# Fitting a nanobody to an aromatic, helical surface

Aromatic and aliphatic side chains offer a binder nonpolar surface to bury, but few charges to steer by. Covering them takes a close match of shape, without gaps or crowding. That was the problem posed by a largely helical site on a DUF559 domain-containing protein from Rothia. All structures here were predicted, and effects on binding were inferred from their interface scores rather than measured.

Target sequence: MADLVNPLSESAGESLVVYFLDEFGFPPCQQQVWVEGGGRRYRPDFMWPECMIILEFDGNIKYAGSNREQVFGQQNEREAWLRGRGYNVVRTNWHEVIYRPQLLAEKLKRAFASAGVYL

Starting nanobody: QVQLVESGGGLVQAGGSLRLSCAASGRTFRIIGMGWFRQAPGKERDIVAAIDLPNDNLYYADSVKGRFTISRDNAKNTVYLQMNSLKPEDTAVYYCNAFVLDLVTGKFKHSWGQGTQVTVSS

The two are predicted to dock like this:
Amino acid sequence: MADLVNPLSESAGESLVVYFLDEFGFPPCQQQVWVEGGGRRYRPDFMWPECMIILEFDGNIKYAGSNREQVFGQQNEREAWLRGRGYNVVRTNWHEVIYRPQLLAEKLKRAFASAGVYL
Amino acid sequence: QVQLVESGGGLVQAGGSLRLSCAASGRTFRIIGMGWFRQAPGKERDIVAAIDLPNDNLYYADSVKGRFTISRDNAKNTVYLQMNSLKPEDTAVYYCNAFVLDLVTGKFKHSWGQGTQVTVSS
């Protein structure tokens, strides 16, 4: 049983994203899937591998504290690597999922449309 | 069910300050975020500021950055909106919002307060 008092960490953010995907009628995604190549590997937060779509949730806990710029640069490098592998990478965060879900839905629909899937 | 009790609204001259508070109470829920929305006459309700309670991450609308500060009291499930340098265009009904996980149903939902009027005169 997960502790519900504090750090609503990546698992709570994952629950928010799964809730959003279901409420807006997106296809089921996969989690815990590794992307490998060039001697590197990375596990995205959410994937539709057959569409080459990745959804990354910025949980903001990774940005808390003094090292925000360095962490942001590492995310940009990772995203560029994934895009070099042919993935369309969509990013979101806690306040977009909660307060602006229509904007996220539009971004994700555009990613599916680029893969020839019209939702 | 979550209950939200707002206070602190009123009439103030331009350049003045007000502090809004919103206390959340109830059982069988977990609060994920709390925040403030406002609705001016003839406009849609729009987000002003919010806080991710587990992580204390903050959000501010561009129109209020530098003037408004959201904060929380960890012991009381209470959030505050300190509003400084108020302008006539800040005149609106301000609503507290809590985004909660209902522990009985497992569903997320928004809960709203009754709203409090803020009027900023020239």

Residues are numbered sequentially along each chain, not by an antibody scheme. Every edit was made in the binder, on the best design so far, called the current lead.

## Round 1: I51T, N57K and F99P

In CDR2, I51 grazed target W94 and N57 packed against it, while F99 in CDR3 lay against target L16 and I98. The variant scored far below the starting design and had no reliable pose. Proline removes an aromatic ring and constrains the backbone, a plausible cost, though any of the edits could have contributed.

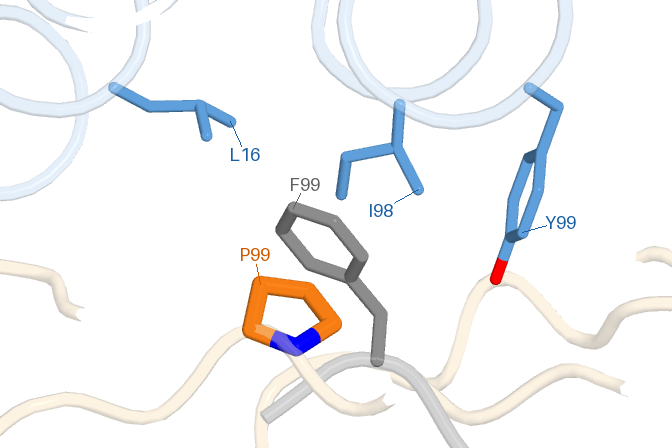
F99P near target L16, I98 and Y99, with the old side chain gray, the new one orange and target residues blue. In every panel, a dashed line is a polar contact in that particular model; a bond that most other predictions lack is treated as absent in the text.

## Round 2: A50Y, I51M and D52V

Binder A50 sat against target W94 and Y99, D52 packed on W94, and I51 only brushed it. Predicted binding was worse, and the complex could not be modelled confidently. Tyrosine may have been too large for alanine's place, but it was not tested alone.

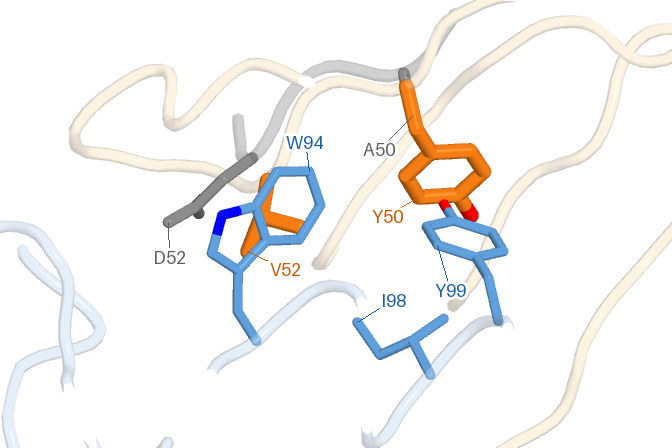
A50Y and D52V laid onto the earlier pose, with target W94, I98 and Y99.

## Round 3: I51L, P54L and F99L

Binder I51 lay at the edge of target W94, P54 had no stable contact, and F99 covered target L16 and I98. This combination was far inferior by the score, with no dependable pose. Leucine is nonpolar but lacks phenylalanine's flat face, and replacing proline may also have loosened CDR2.

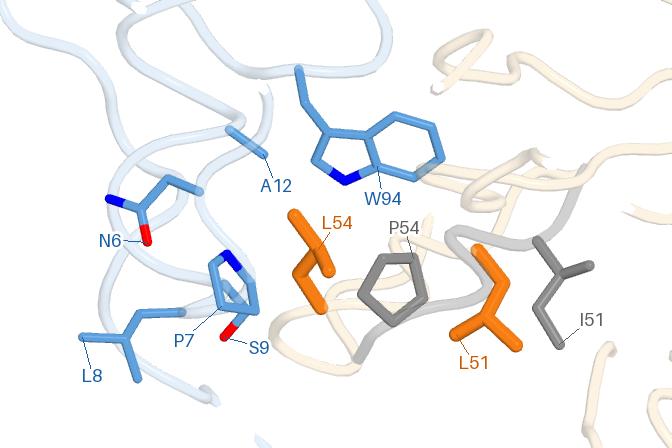
P54L and I51L with target N6, P7, L8, S9, A12 and W94.

## Round 4: R30M, L58I and N97R

R30 in CDR1 rested on target L4 and L8, while binder L58 and N97 skimmed target W94 and Y99, respectively. The edits were predicted to weaken binding greatly. No trustworthy pose emerged, so contacts could not reveal the cause.

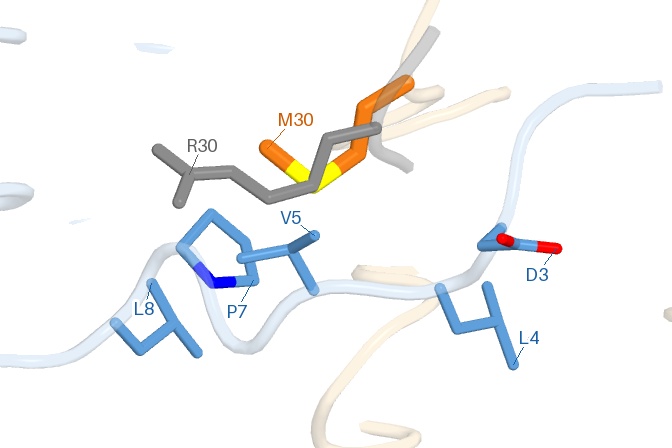
R30M with target D3, L4, V5, P7 and L8.

## Round 5: F108Y

F108 in CDR3 packed against target S15, L16 and Y19, and formed a backbone hydrogen bond to Y19. Adding a hydroxyl left the score about level, and the edit was not kept. In a shifted pose, tyrosine still covered L16 and Y19 but lost the S15 contact and the hydrogen bond. The retained ring probably did most of the work.

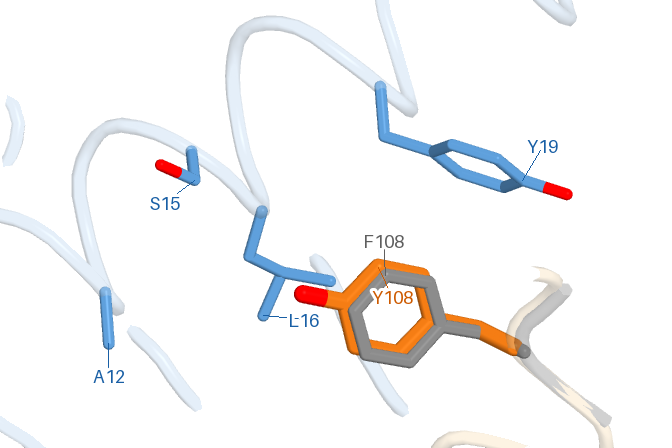
F108Y with target A12, S15, L16 and Y19.

## Round 6: R30S, L53A and D56G

Of these binder residues, only R30 steadily touched the target, at L4 and L8. The variant scored about the same as the current lead, which stayed in place. None of the new residues made a lasting contact, and binder F108 lost its hydrogen bond to target Y19. Both that bond and the arginine's packing therefore seemed dispensable.

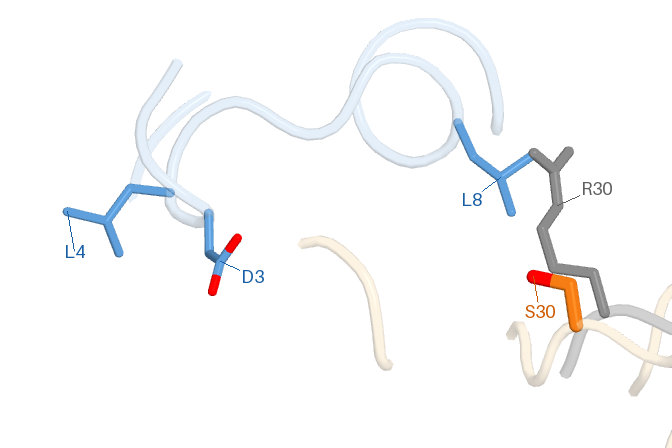
R30S with target D3, L4 and L8.

## Round 7: N57Y

Binder N57 lay against target W94. With tyrosine there, the nanobody was predicted to bind worse and could not be placed with confidence. Aromatic rings often pair well, but this one may not have fitted beside the tryptophan.

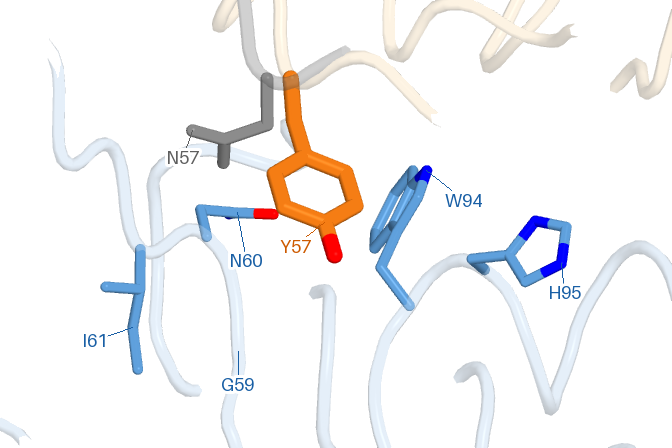
N57Y with target G59, N60, I61, W94 and H95.

## Round 8: I51V

Binder I51 had only glancing contact with target W94. Shortening it made little difference to the score, and isoleucine was retained. Valine brushed W94 in the same way, suggesting that the extra carbon added little to the interface.

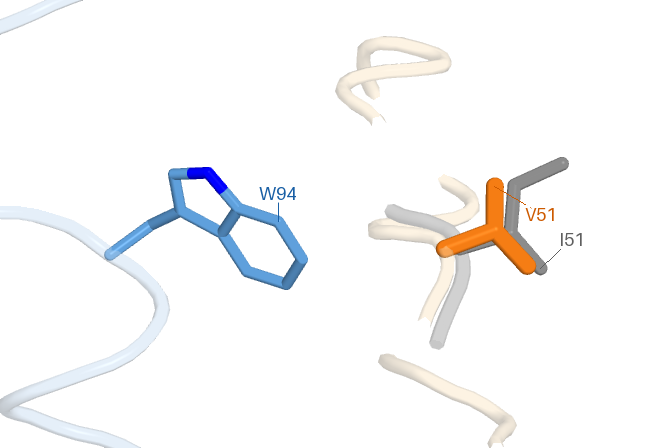
I51V with target W94.

## Round 9: A50M

The methyl group of binder A50 sat against target W94 and Y99. Methionine scored far below it and gave no credible pose. Since methionine is also nonpolar, size was the likelier problem, in keeping with the variant containing A50Y.

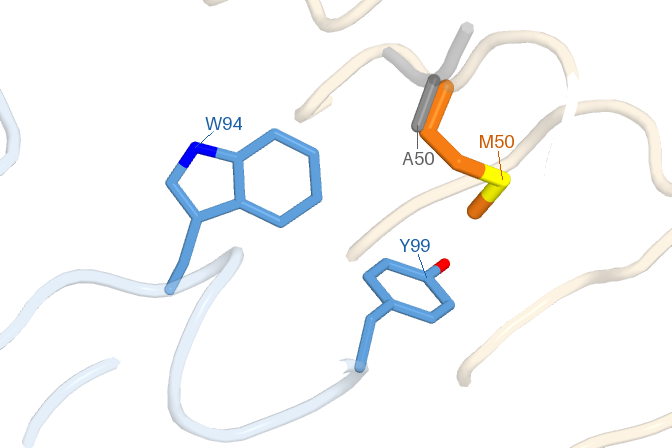
A50M with target W94 and Y99.

## Round 10: A50E and N57H

Binder A50 and N57 both touched target W94, and A50 also met target Y99. The pair was predicted to weaken binding, and the pose was uncertain. Both replacements were larger, and glutamate would bring a charge against aromatic rings, but their effects could not be separated.

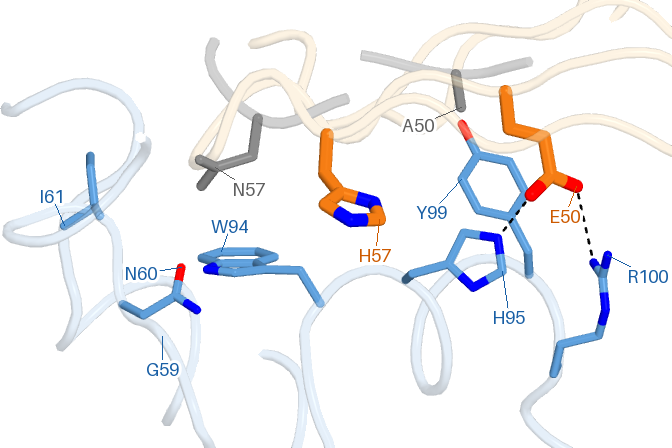
A50E and N57H with target G59, N60, I61, W94, H95, Y99 and R100.

## Round 11: D52E

Binder D52 packed against target W94. Lengthening it by a methylene was predicted to strengthen binding, and the variant became the current lead. Glutamate still met W94, in a shifted pose. Its longer reach may have allowed better packing while leaving the carboxylate exposed to water.

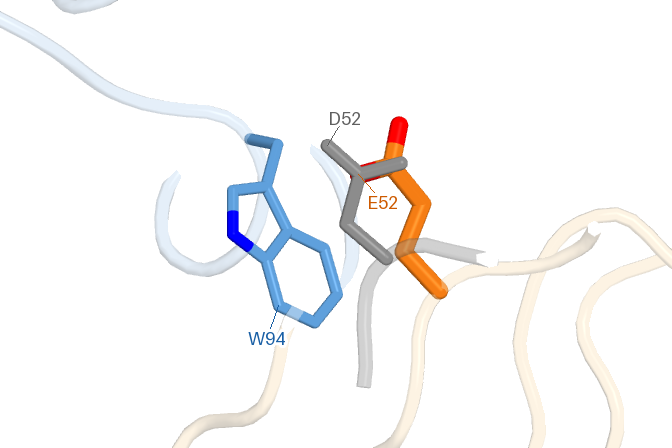
D52E with target W94.

## Round 12: T28N, G33A and F108Y

In CDR1, T28 had no steady contact and G33 grazed target Y99. Binder F108 lay on target L16 and Y19, with a backbone hydrogen bond to the latter. Superior by the score, this variant took over as the current lead with all its edits.

Binder N28 still made no steady contact, Y108 preserved the phenylalanine's interactions, and A33 lightly touched target W94, I98 and Y99. The new methyl may have filled a small gap, although no edit was isolated in this background.

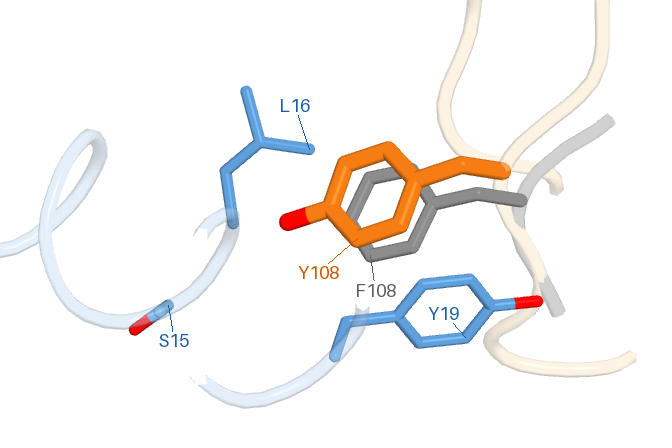
F108Y with target S15, L16 and Y19.

## Round 13: L53V and Y59F

In CDR2, L53 made no consistent contact, whereas Y59 packed on target W94 and H95. The variant scored above the current lead and replaced it. Binder V53 remained without a partner and F59 met the same residues as before. Losing the hydroxyl may have eased burial of the ring, or valine may have adjusted the loop; the contacts did not explain the gain.

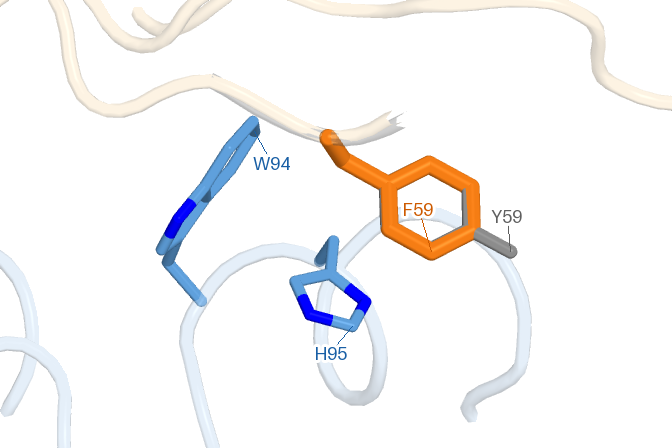
Y59F with target W94 and H95, the old binder laid onto the new pose.

## Round 14: E52D and G106L

Binder E52 rested against target W94, and G106 in CDR3 skimmed target Y19. This design was predicted to bind worse than the current lead. Aspartate still packed on W94, and leucine touched Y19 only lightly. The decline agreed with the earlier preference for glutamate, though replacing a flexible glycine could also have mattered.

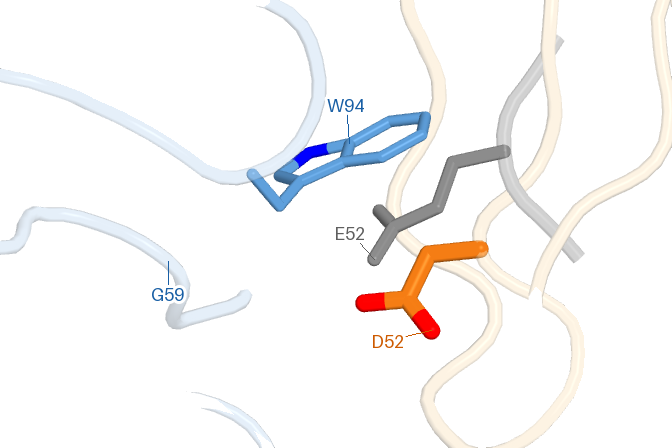
E52D with target G59 and W94.

## Round 15: G35F

G35 in CDR1 just reached target Y99. Phenylalanine proved far inferior by the score, leaving no reliable pose. The glycine probably provided room for the target's tyrosine, room that a new ring would occupy.

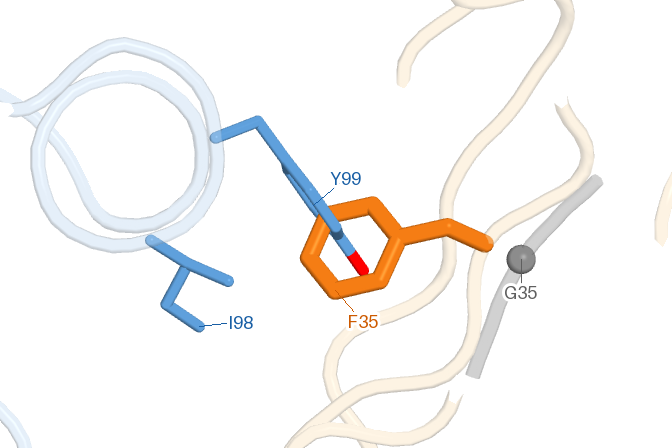
G35F laid onto the earlier pose, with target I98 and Y99.

## Round 16: M34A and Y108S

Binder M34 brushed target Y99, while Y108 packed on target L16 and Y19. Shrinking both was predicted to weaken binding sharply, and no confident model resulted. Serine could hardly replace the ring's surface, but this methionine typically supports a nanobody's core, so its loss may have contributed.

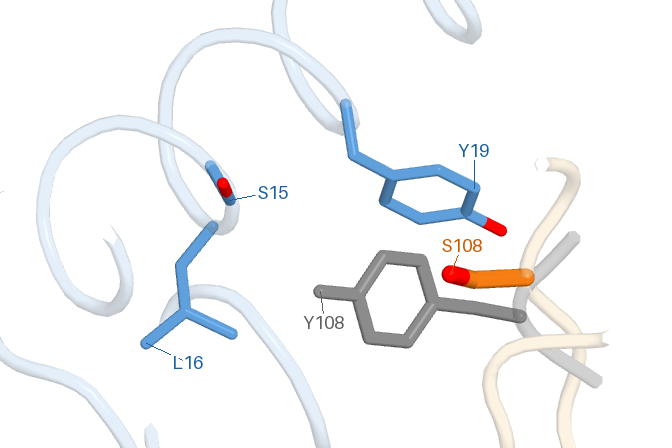
Y108S with target S15, L16 and Y19.

## Round 17: N57S and Y108W

Binder N57 contacted target W94, and Y108 covered target L16 and Y19. The variant scored below the current lead. Yet serine still met W94, and tryptophan kept the tyrosine's partners while adding target S15 and a backbone hydrogen bond to Y19. Framework D46 also formed a salt bridge with target R100. These added contacts did not explain the decline, which could have come from either edit.

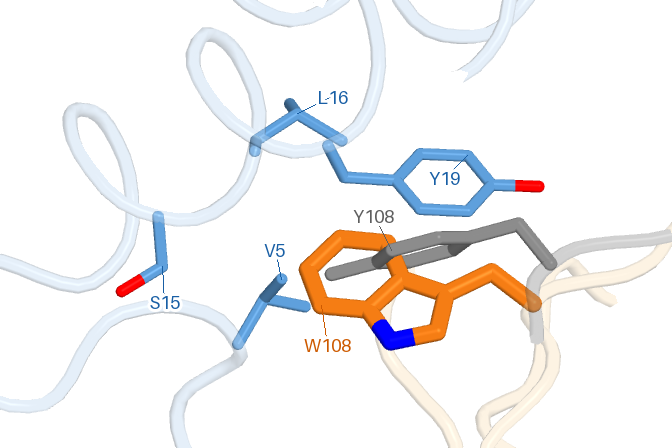
Y108W with target V5, S15, L16 and Y19.

## The final design

The best design came from round 13 and carried T28N, G33A, D52E, L53V, Y59F and F108Y. It was predicted to bind far better than the starting nanobody, with moderate confidence in the modelled interface.

Final sequence: QVQLVESGGGLVQAGGSLRLSCAASGRNFRIIAMGWFRQAPGKERDIVAAIEVPNDNLFYADSVKGRFTISRDNAKNTVYLQMNSLKPEDTAVYYCNAFVLDLVTGKYKHSWGQGTQVTVSS

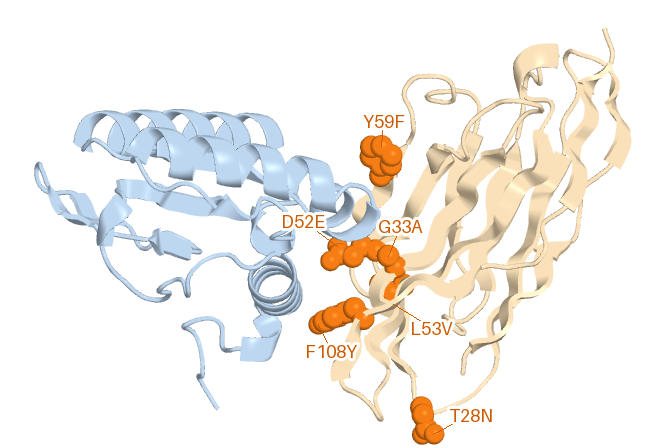
The final complex, with the target pale blue, the binder pale orange and side chains that differ from the start as orange spheres.

## What the target asks of a binder

The predictions favor close, mostly nonpolar packing around target W94, I98 and Y99, extending to L16 and Y19. In CDR2, they favor a small A50 against target W94 and Y99, glutamate over aspartate at 52, and asparagine over tyrosine at 57. An aromatic ring at binder 59 covers target W94 and H95.

Framework F37 and I47 pack against target Y99. In CDR3, F99 covers target L16 and I98, while H110 meets target I98 and Y99 and hydrogen-bonds to the I98 backbone. Phenylalanine or tyrosine suits binder 108, against target L16 and Y19.

The clearest edits to avoid are those adding bulk at binder 35 and 50. Removing the rings at binder 99 or 108 also looks unfavorable, although this was tested only alongside other edits. Overall, the predictions favor small adjustments of fit over larger side chains.